# Substitutions in a nanobody modelled against a bacterial TIR domain

The target is a bacterial TIR domain-containing protein.

Target sequence: MARTKVFISYSHADRRLLDRLHVFLRPLERKGLVDWWDDTRLQPGSNWREEIKQAVANARVAVLLISADFFASEFIHTNELPPLLEAAGQDDAVLLSVILQPVNLSGSPLGEFQAINDPARPLGKLRTTAGRDEVWLKLTQAIETALQAPSRTTGPQESGAT

Starting nanobody, numbered sequentially rather than by an antibody scheme: QVQLVESGGGVVQTGDSLMLSCTVSGHTSSIYYMGWFRQTPRKQREFVAAINLIIKDEIYGNSVKGRFTVSRDNAKNMVYLRMNSLKPEDTAVYFCAVSTTNKLTIKLPSKYSYWGQGTQVTVSS

All structures and outcomes here are computed predictions, and none has been checked by experiment.

## 1. Mutant D57E

It would seem from the prediction that D57E leaves affinity for the target lower. In the starting nanobody, which is the working design, Asp57 of CDR2 forms a salt bridge with target Lys138 and a hydrogen bond with target Gln114. Glutamate keeps the salt bridge but only rests against Gln114, and binder Ser29 loses contact with target Pro150. The extra methylene probably carries the carboxylate too far to serve both partners. Asp57 stays.

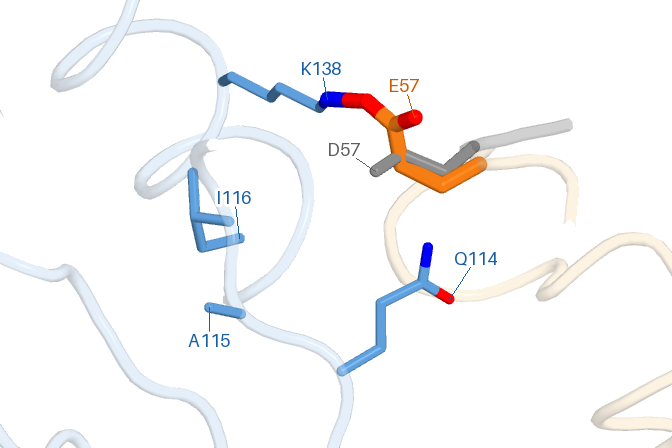
D57E beside target Gln114 and Lys138, with the old side chain in gray, the new one in orange and target residues in blue. These views use one predicted model apiece and draw its polar contacts as dashes; the text follows the consensus of the predictions, so the two can differ.

## 2. Mutant G26R

Scored against the target, G26R gives essentially no change in predicted affinity. Gly26 in CDR1 has no stable contact, whereas arginine forms a salt bridge with target Glu158. Binder Ser30 gains hydrogen bonds to target Arg60 and the Pro150 backbone, while binder Ser29 leaves Pro150. Glu158 lies near the end of the chain, where mobility may make a salt bridge worth little. The substitution is not kept.

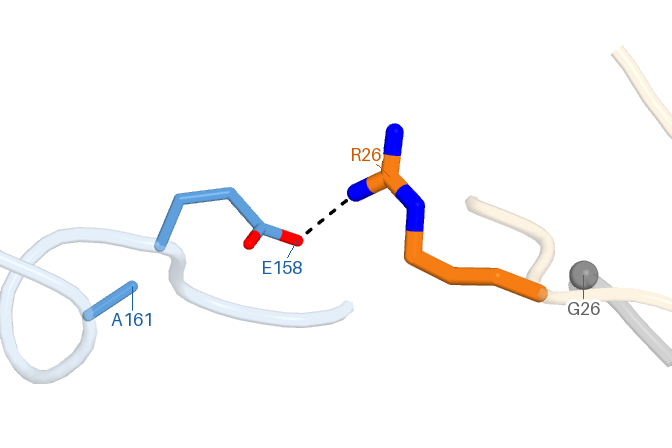
G26R with target Glu158 and Ala161.

## 3. Mutant I55V

Compared with the working design, the binder carrying I55V shows a predicted loss of affinity. Ile55 in CDR2 lies against Gln114 and Ile116 in a target loop. Valine touches both as well, but binder Asn52 loses its hydrogen bond to Gln114. With one carbon fewer, valine may fill the space less completely. Ile55 is retained.

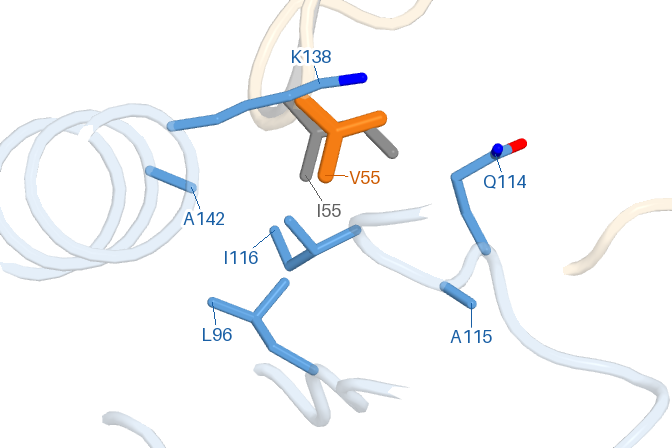
I55V among target Leu96, Gln114 and Ile116.

## 4. Mutant N52Y

The computed effect of N52Y on binding is strongly unfavorable. Asn52 in CDR2 hydrogen-bonds to target Gln114 through a compact amide. The tyrosine mutant cannot be placed reliably on the target, so its contacts are unknown, but a large ring plausibly crowds this site. The working design is unchanged.

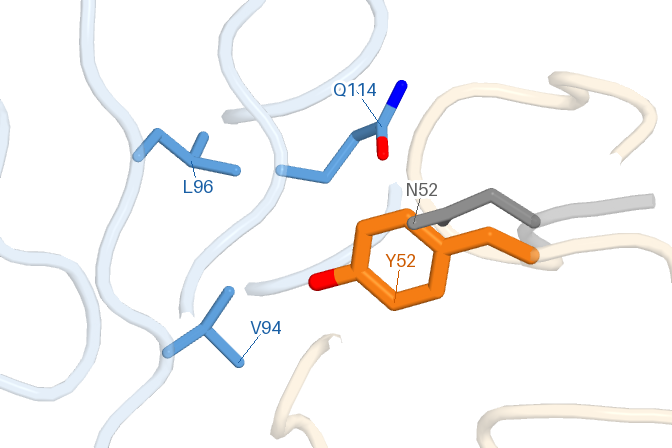
N52Y near target Val94, Leu96 and Gln114.

## 5. Mutant Y32N

With Y32N, the binder is predicted to grip the target far less well. Tyr32 in CDR1 hydrogen-bonds to target Asp91 and lies against both Asp91 and Val94. No dependable complex emerges with asparagine, which can form hydrogen bonds but presumably lacks the reach and broad surface of the ring. Tyr32 stays.

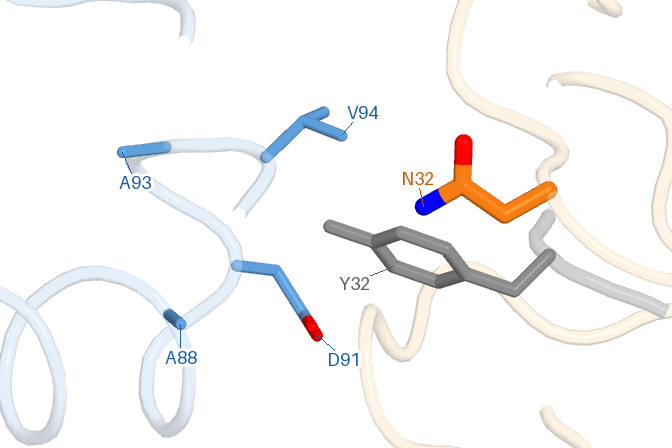
Y32N near target Asp91 and Val94.

## 6. Mutant I55F

The I55F mutant shows much poorer predicted binding. The contacts of Ile55 with target Gln114 and Ile116 give way to an uncertain binding mode. Since both smaller valine and larger phenylalanine fall short, this CDR2 position appears to need a particular shape as well as a hydrophobic side chain. The substitution is dropped.

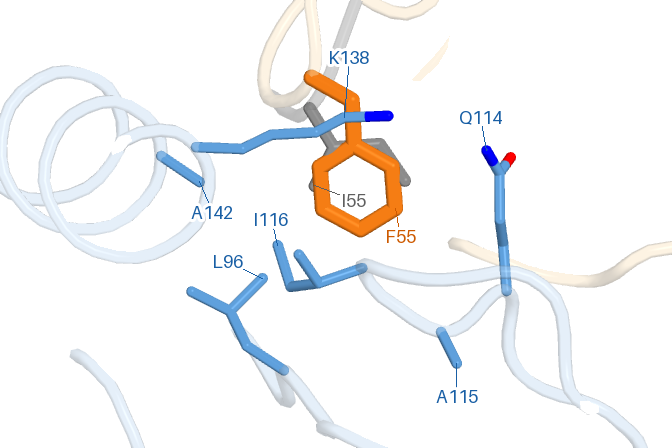
I55F near target Gln114, Ile116 and Ala142.

## 7. Mutant N102W

N102W appears to leave modelled affinity lower. Asn102 in CDR3 hydrogen-bonds to the backbone of Leu95, in a target strand, and touches target Phe113. Tryptophan preserves these interactions and spreads over Val94, Leu95 and Leu96, while binder Ser29 loses target Pro150. More contact need not mean a better fit, and accommodating the bulky indole may displace the binder. Asn102 remains.

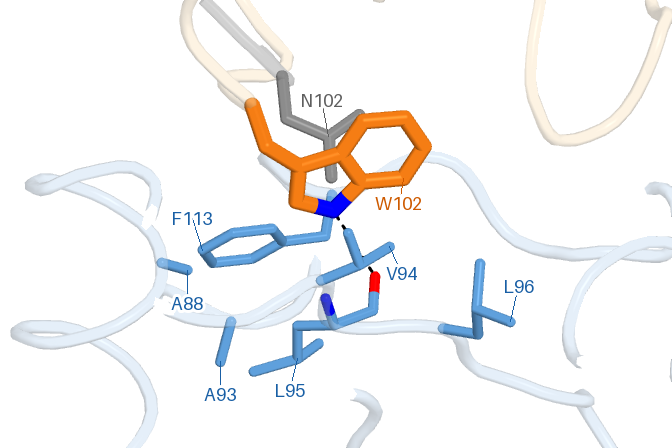
N102W with target Val94, Leu95, Leu96 and Phe113.

## 8. Mutant N102G

Assessed against the target, N102G gives a large loss in predicted affinity. Glycine removes the side chain that meets target Leu95 and Phe113, and the complex can no longer be modelled with confidence. An emptied site and a more flexible CDR3 could both contribute. This mutant is set aside.

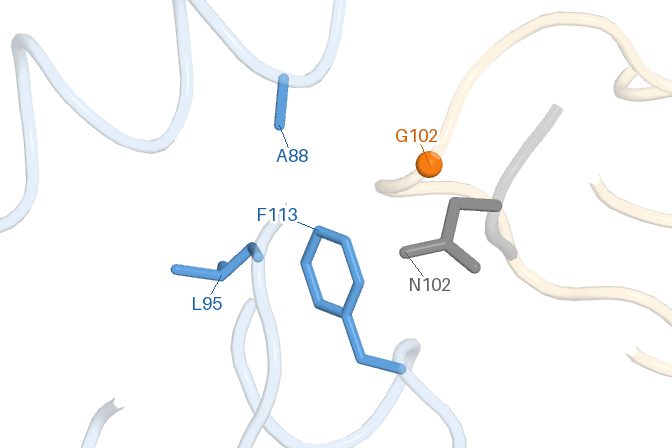
N102G near target Ala88, Leu95 and Phe113.

## 9. Mutant L53M

Relative to the working design, the binder carrying L53M shows about the same computed affinity. Leucine and methionine at this CDR2 position both merely graze Thr145 on a target helix, so exchanging one hydrophobic chain for another probably alters little. Leu53 is kept.

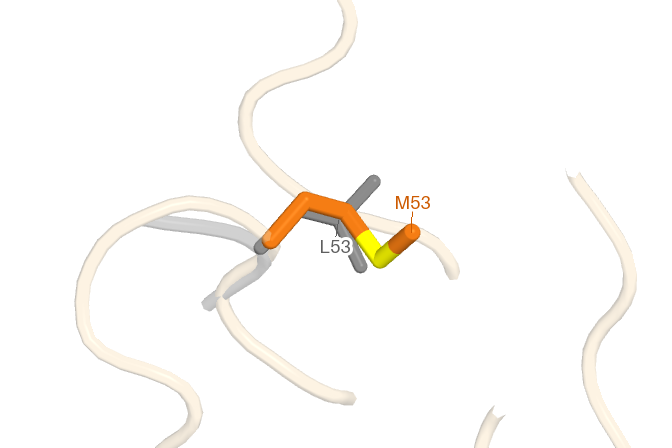
L53M, with no target residue close enough to be drawn.

## 10. Mutant N102Q

For binding to the target, N102Q is predicted to be strongly favorable. Asparagine hydrogen-bonds to the target backbone at Leu95. Glutamine, one methylene longer, bonds to the backbone at Ala88, Ala93 and Leu95, and lies against Ala88 as well as Phe113. Elsewhere, binder Ser30 settles against target Asp91, and binder Lys103 against target Glu112, its salt-bridge partner.

The added length seems to bring the amide, which both donates and accepts hydrogen bonds, within reach of backbone groups that asparagine misses. The N102Q mutant becomes the working design.

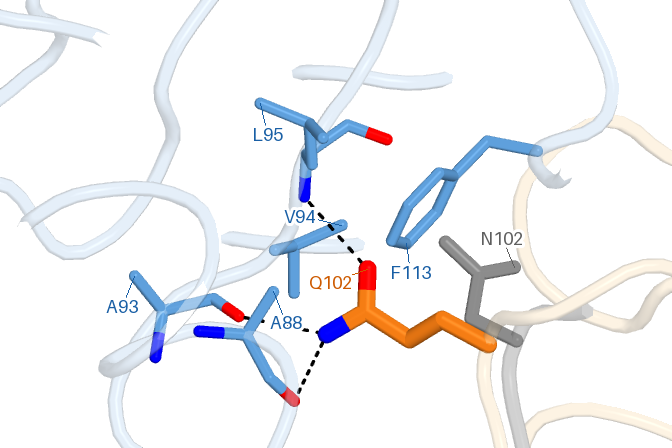
N102Q with target Ala88, Ala93, Leu95 and Phe113.

## 11. Mutant I106R

With I106R, the binder is expected to hold the target about as well as before. Neither side chain at this CDR3 position makes a lasting target contact, so the new charge apparently has no partner. Binder Asn52 gains a contact with target Gln114 and binder Ser30 loses one with target Asp91, to no clear net effect. Ile106 stays.

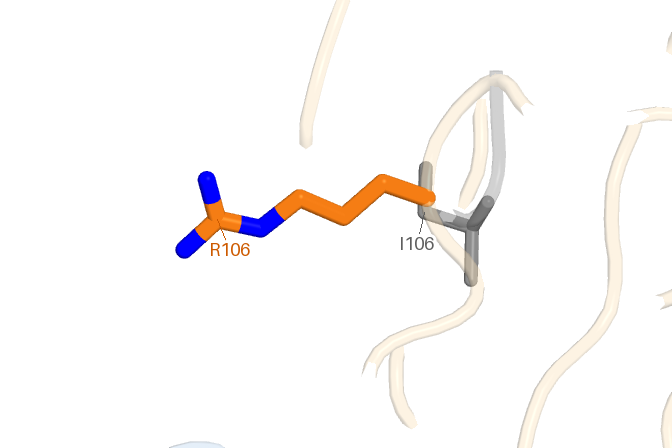
I106R, with the old binder laid onto the new pose and no target residue near enough to be drawn.

## 12. Mutant Q102F

The Q102F mutant shows far poorer computed binding and has no reliably predicted position on the target. Phenylalanine cannot reproduce the hydrogen bonds from Gln102 to the target backbone at Ala88, Ala93 and Leu95, and its rigid ring may fit badly there. Tryptophan, though bulkier, at least offers a hydrogen-bond donor. Gln102 is retained.

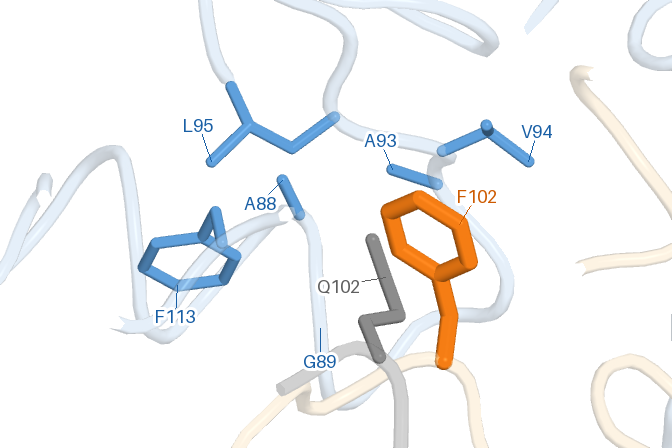
Q102F near target Ala88, Ala93, Leu95 and Phe113.

## 13. Mutant I55L

The modelling suggests that I55L leaves affinity lower. In the current working design, Ile55 touches target Leu96, Gln114 and Ile116. Leucine keeps only Gln114, and binder Ser30 loses contact with target Asp91. The two side chains are isomers, so the position of the branch probably decides whether the hydrophobic partners are reached. Ile55 stays.

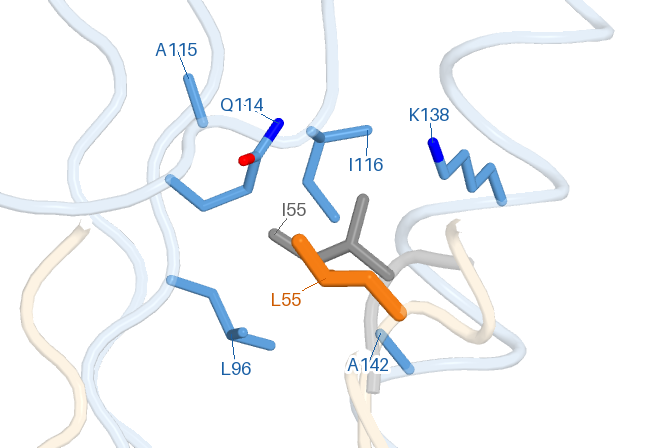
I55L with target Leu96, Gln114 and Ile116.

## 14. Mutant D57E with Gln102 present

Scored in this new background, D57E gives a loss in predicted affinity. Glutamate again keeps the salt bridge to target Lys138 and forfeits the hydrogen bond to target Gln114. No contact is lost elsewhere this time, which strengthens the inference that the local geometry suits the shorter acid. Asp57 remains.

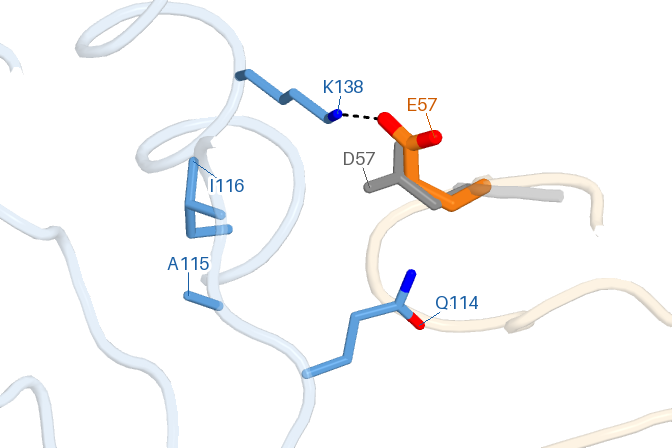
D57E beside target Gln114 and Lys138.

## 15. Mutant L104V

Compared with the working design, the binder carrying L104V shows little change in predicted affinity. Leu104 in CDR3 makes a backbone-to-backbone hydrogen bond with target Glu112 and lies along Glu112, Phe113 and Gln114. Valine preserves all of this, suggesting that side-chain size matters little to these contacts. Binder Ser30 loses its contact with target Asp91, and binder Asn52 its hydrogen bond to target Gln114, without evident cost. The substitution is not adopted.

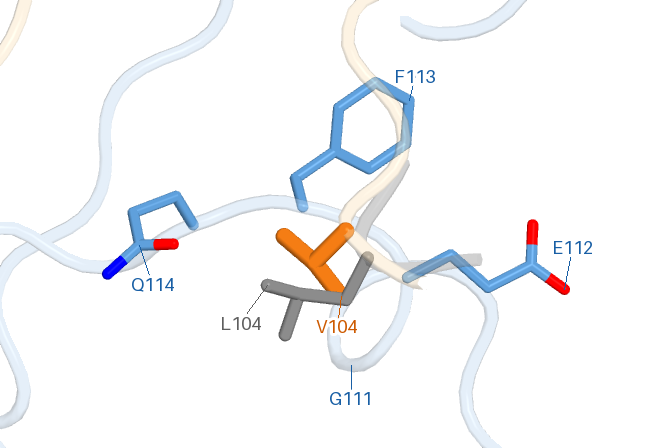
L104V along target Glu112, Phe113 and Gln114.

## 16. Mutant L104K

The predicted effect of L104K on binding is favorable. Lysine keeps the backbone bond to target Glu112 and the contacts with Glu112, Phe113 and Gln114, and adds a hydrogen bond to the backbone of target Gly111. Its methylenes probably stand in for leucine while its amino group reaches a carbonyl at the end of a short helix. The gain comes even though binder Asn52 loses its hydrogen bond to Gln114. L104K joins N102Q in the working design.

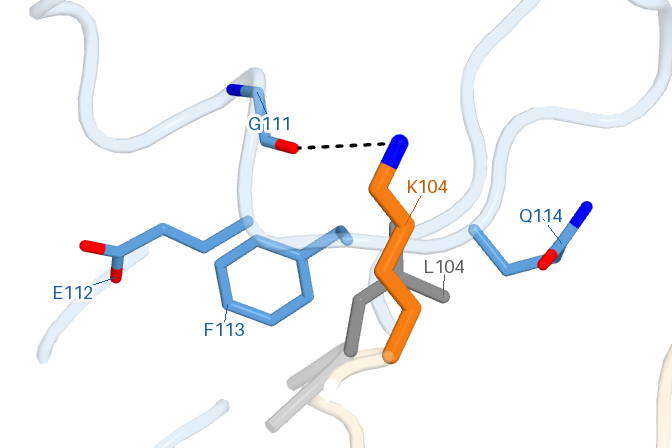
L104K with target Gly111, Glu112, Phe113 and Gln114.

## 17. Mutant Q102M

With Q102M, the binder is predicted to grip the target less well. Methionine resembles glutamine in length and flexibility and touches target Ala88, Val94, Leu95 and Phe113, but the hydrogen bonds to the target backbone disappear. This comparison points to the amide, in addition to reach, as the source of glutamine's advantage. Gln102 stays.

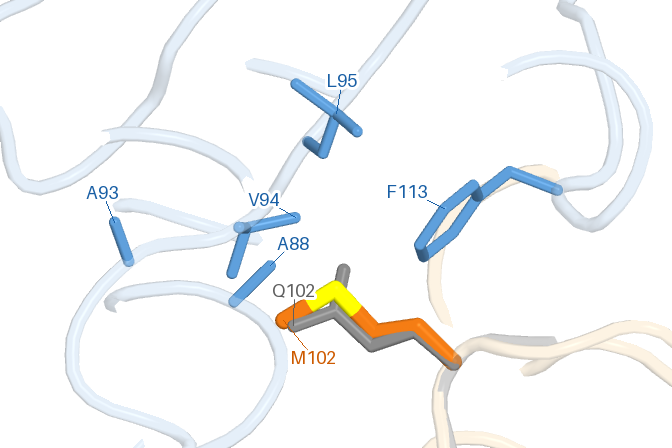
Q102M among target Ala88, Val94, Leu95 and Phe113.

## 18. Mutant S29P

The S29P mutant shows essentially unchanged predicted binding. Ser29 in CDR1 rests against target Pro150, whereas proline only brushes target Arg152. The Pro150 contact therefore seems to contribute little. The substitution is not carried forward.

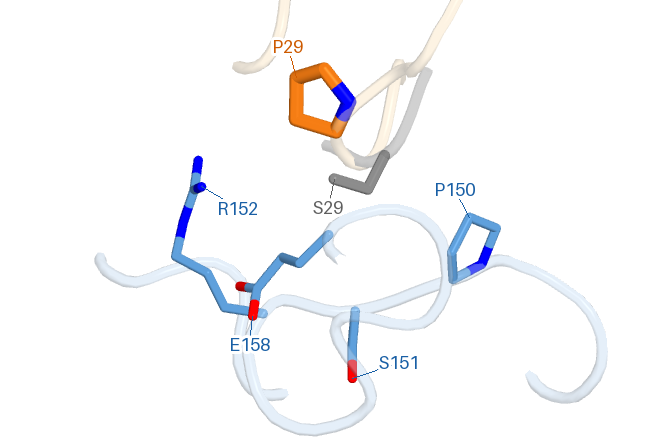
S29P near target Pro150 and Arg152.

## The resulting design and what the target asks of a binder

The best design carries N102Q and L104K. Its interface is modelled with confidence, and it is predicted to bind far better than the starting nanobody.

Final sequence: QVQLVESGGGVVQTGDSLMLSCTVSGHTSSIYYMGWFRQTPRKQREFVAAINLIIKDEIYGNSVKGRFTVSRDNAKNMVYLRMNSLKPEDTAVYFCAVSTTQKKTIKLPSKYSYWGQGTQVTVSS

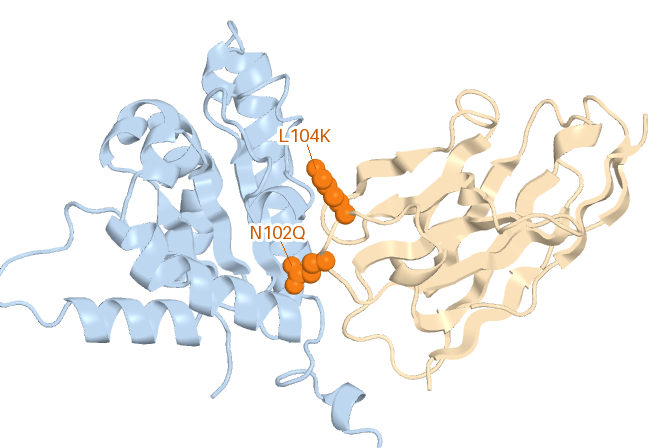
The whole final complex, with the target in pale blue, the binder in pale orange and the side chains that differ from the start as orange spheres.

The predictions favor a CDR3 whose long, flexible, polar side chains reach the target's backbone. Position 102 does best with glutamine, bonding to target Ala88, Ala93 and Leu95, while a shorter amide, glycine, methionine and aromatic rings all do less well. Position 104 accepts leucine or valine but prefers lysine, which adds a bond to target Gly111. Between them, binder Lys103 pairs with target Glu112, although no substitution tests its importance.

In CDR2, the predictions favor an exact fit: isoleucine at 55 against target Leu96, Gln114 and Ile116, and aspartate at 57 between target Gln114 and Lys138. Binder Ile54 covers target Ala142 and Ala146 but is likewise untested. In CDR1, they favor keeping Tyr32, which joins Ser30 in hydrogen-bonding to target Asp91.

The changes to avoid, on these predictions, are an aromatic ring at 52, 55 or 102, a different aliphatic shape at 55, a longer acid at 57 and a small amide at 32. The substitutions tried at the peripheral positions 26, 29, 53 and 106 make little difference, and both predicted gains accompany new hydrogen bonds to the target's backbone from positions already in the interface.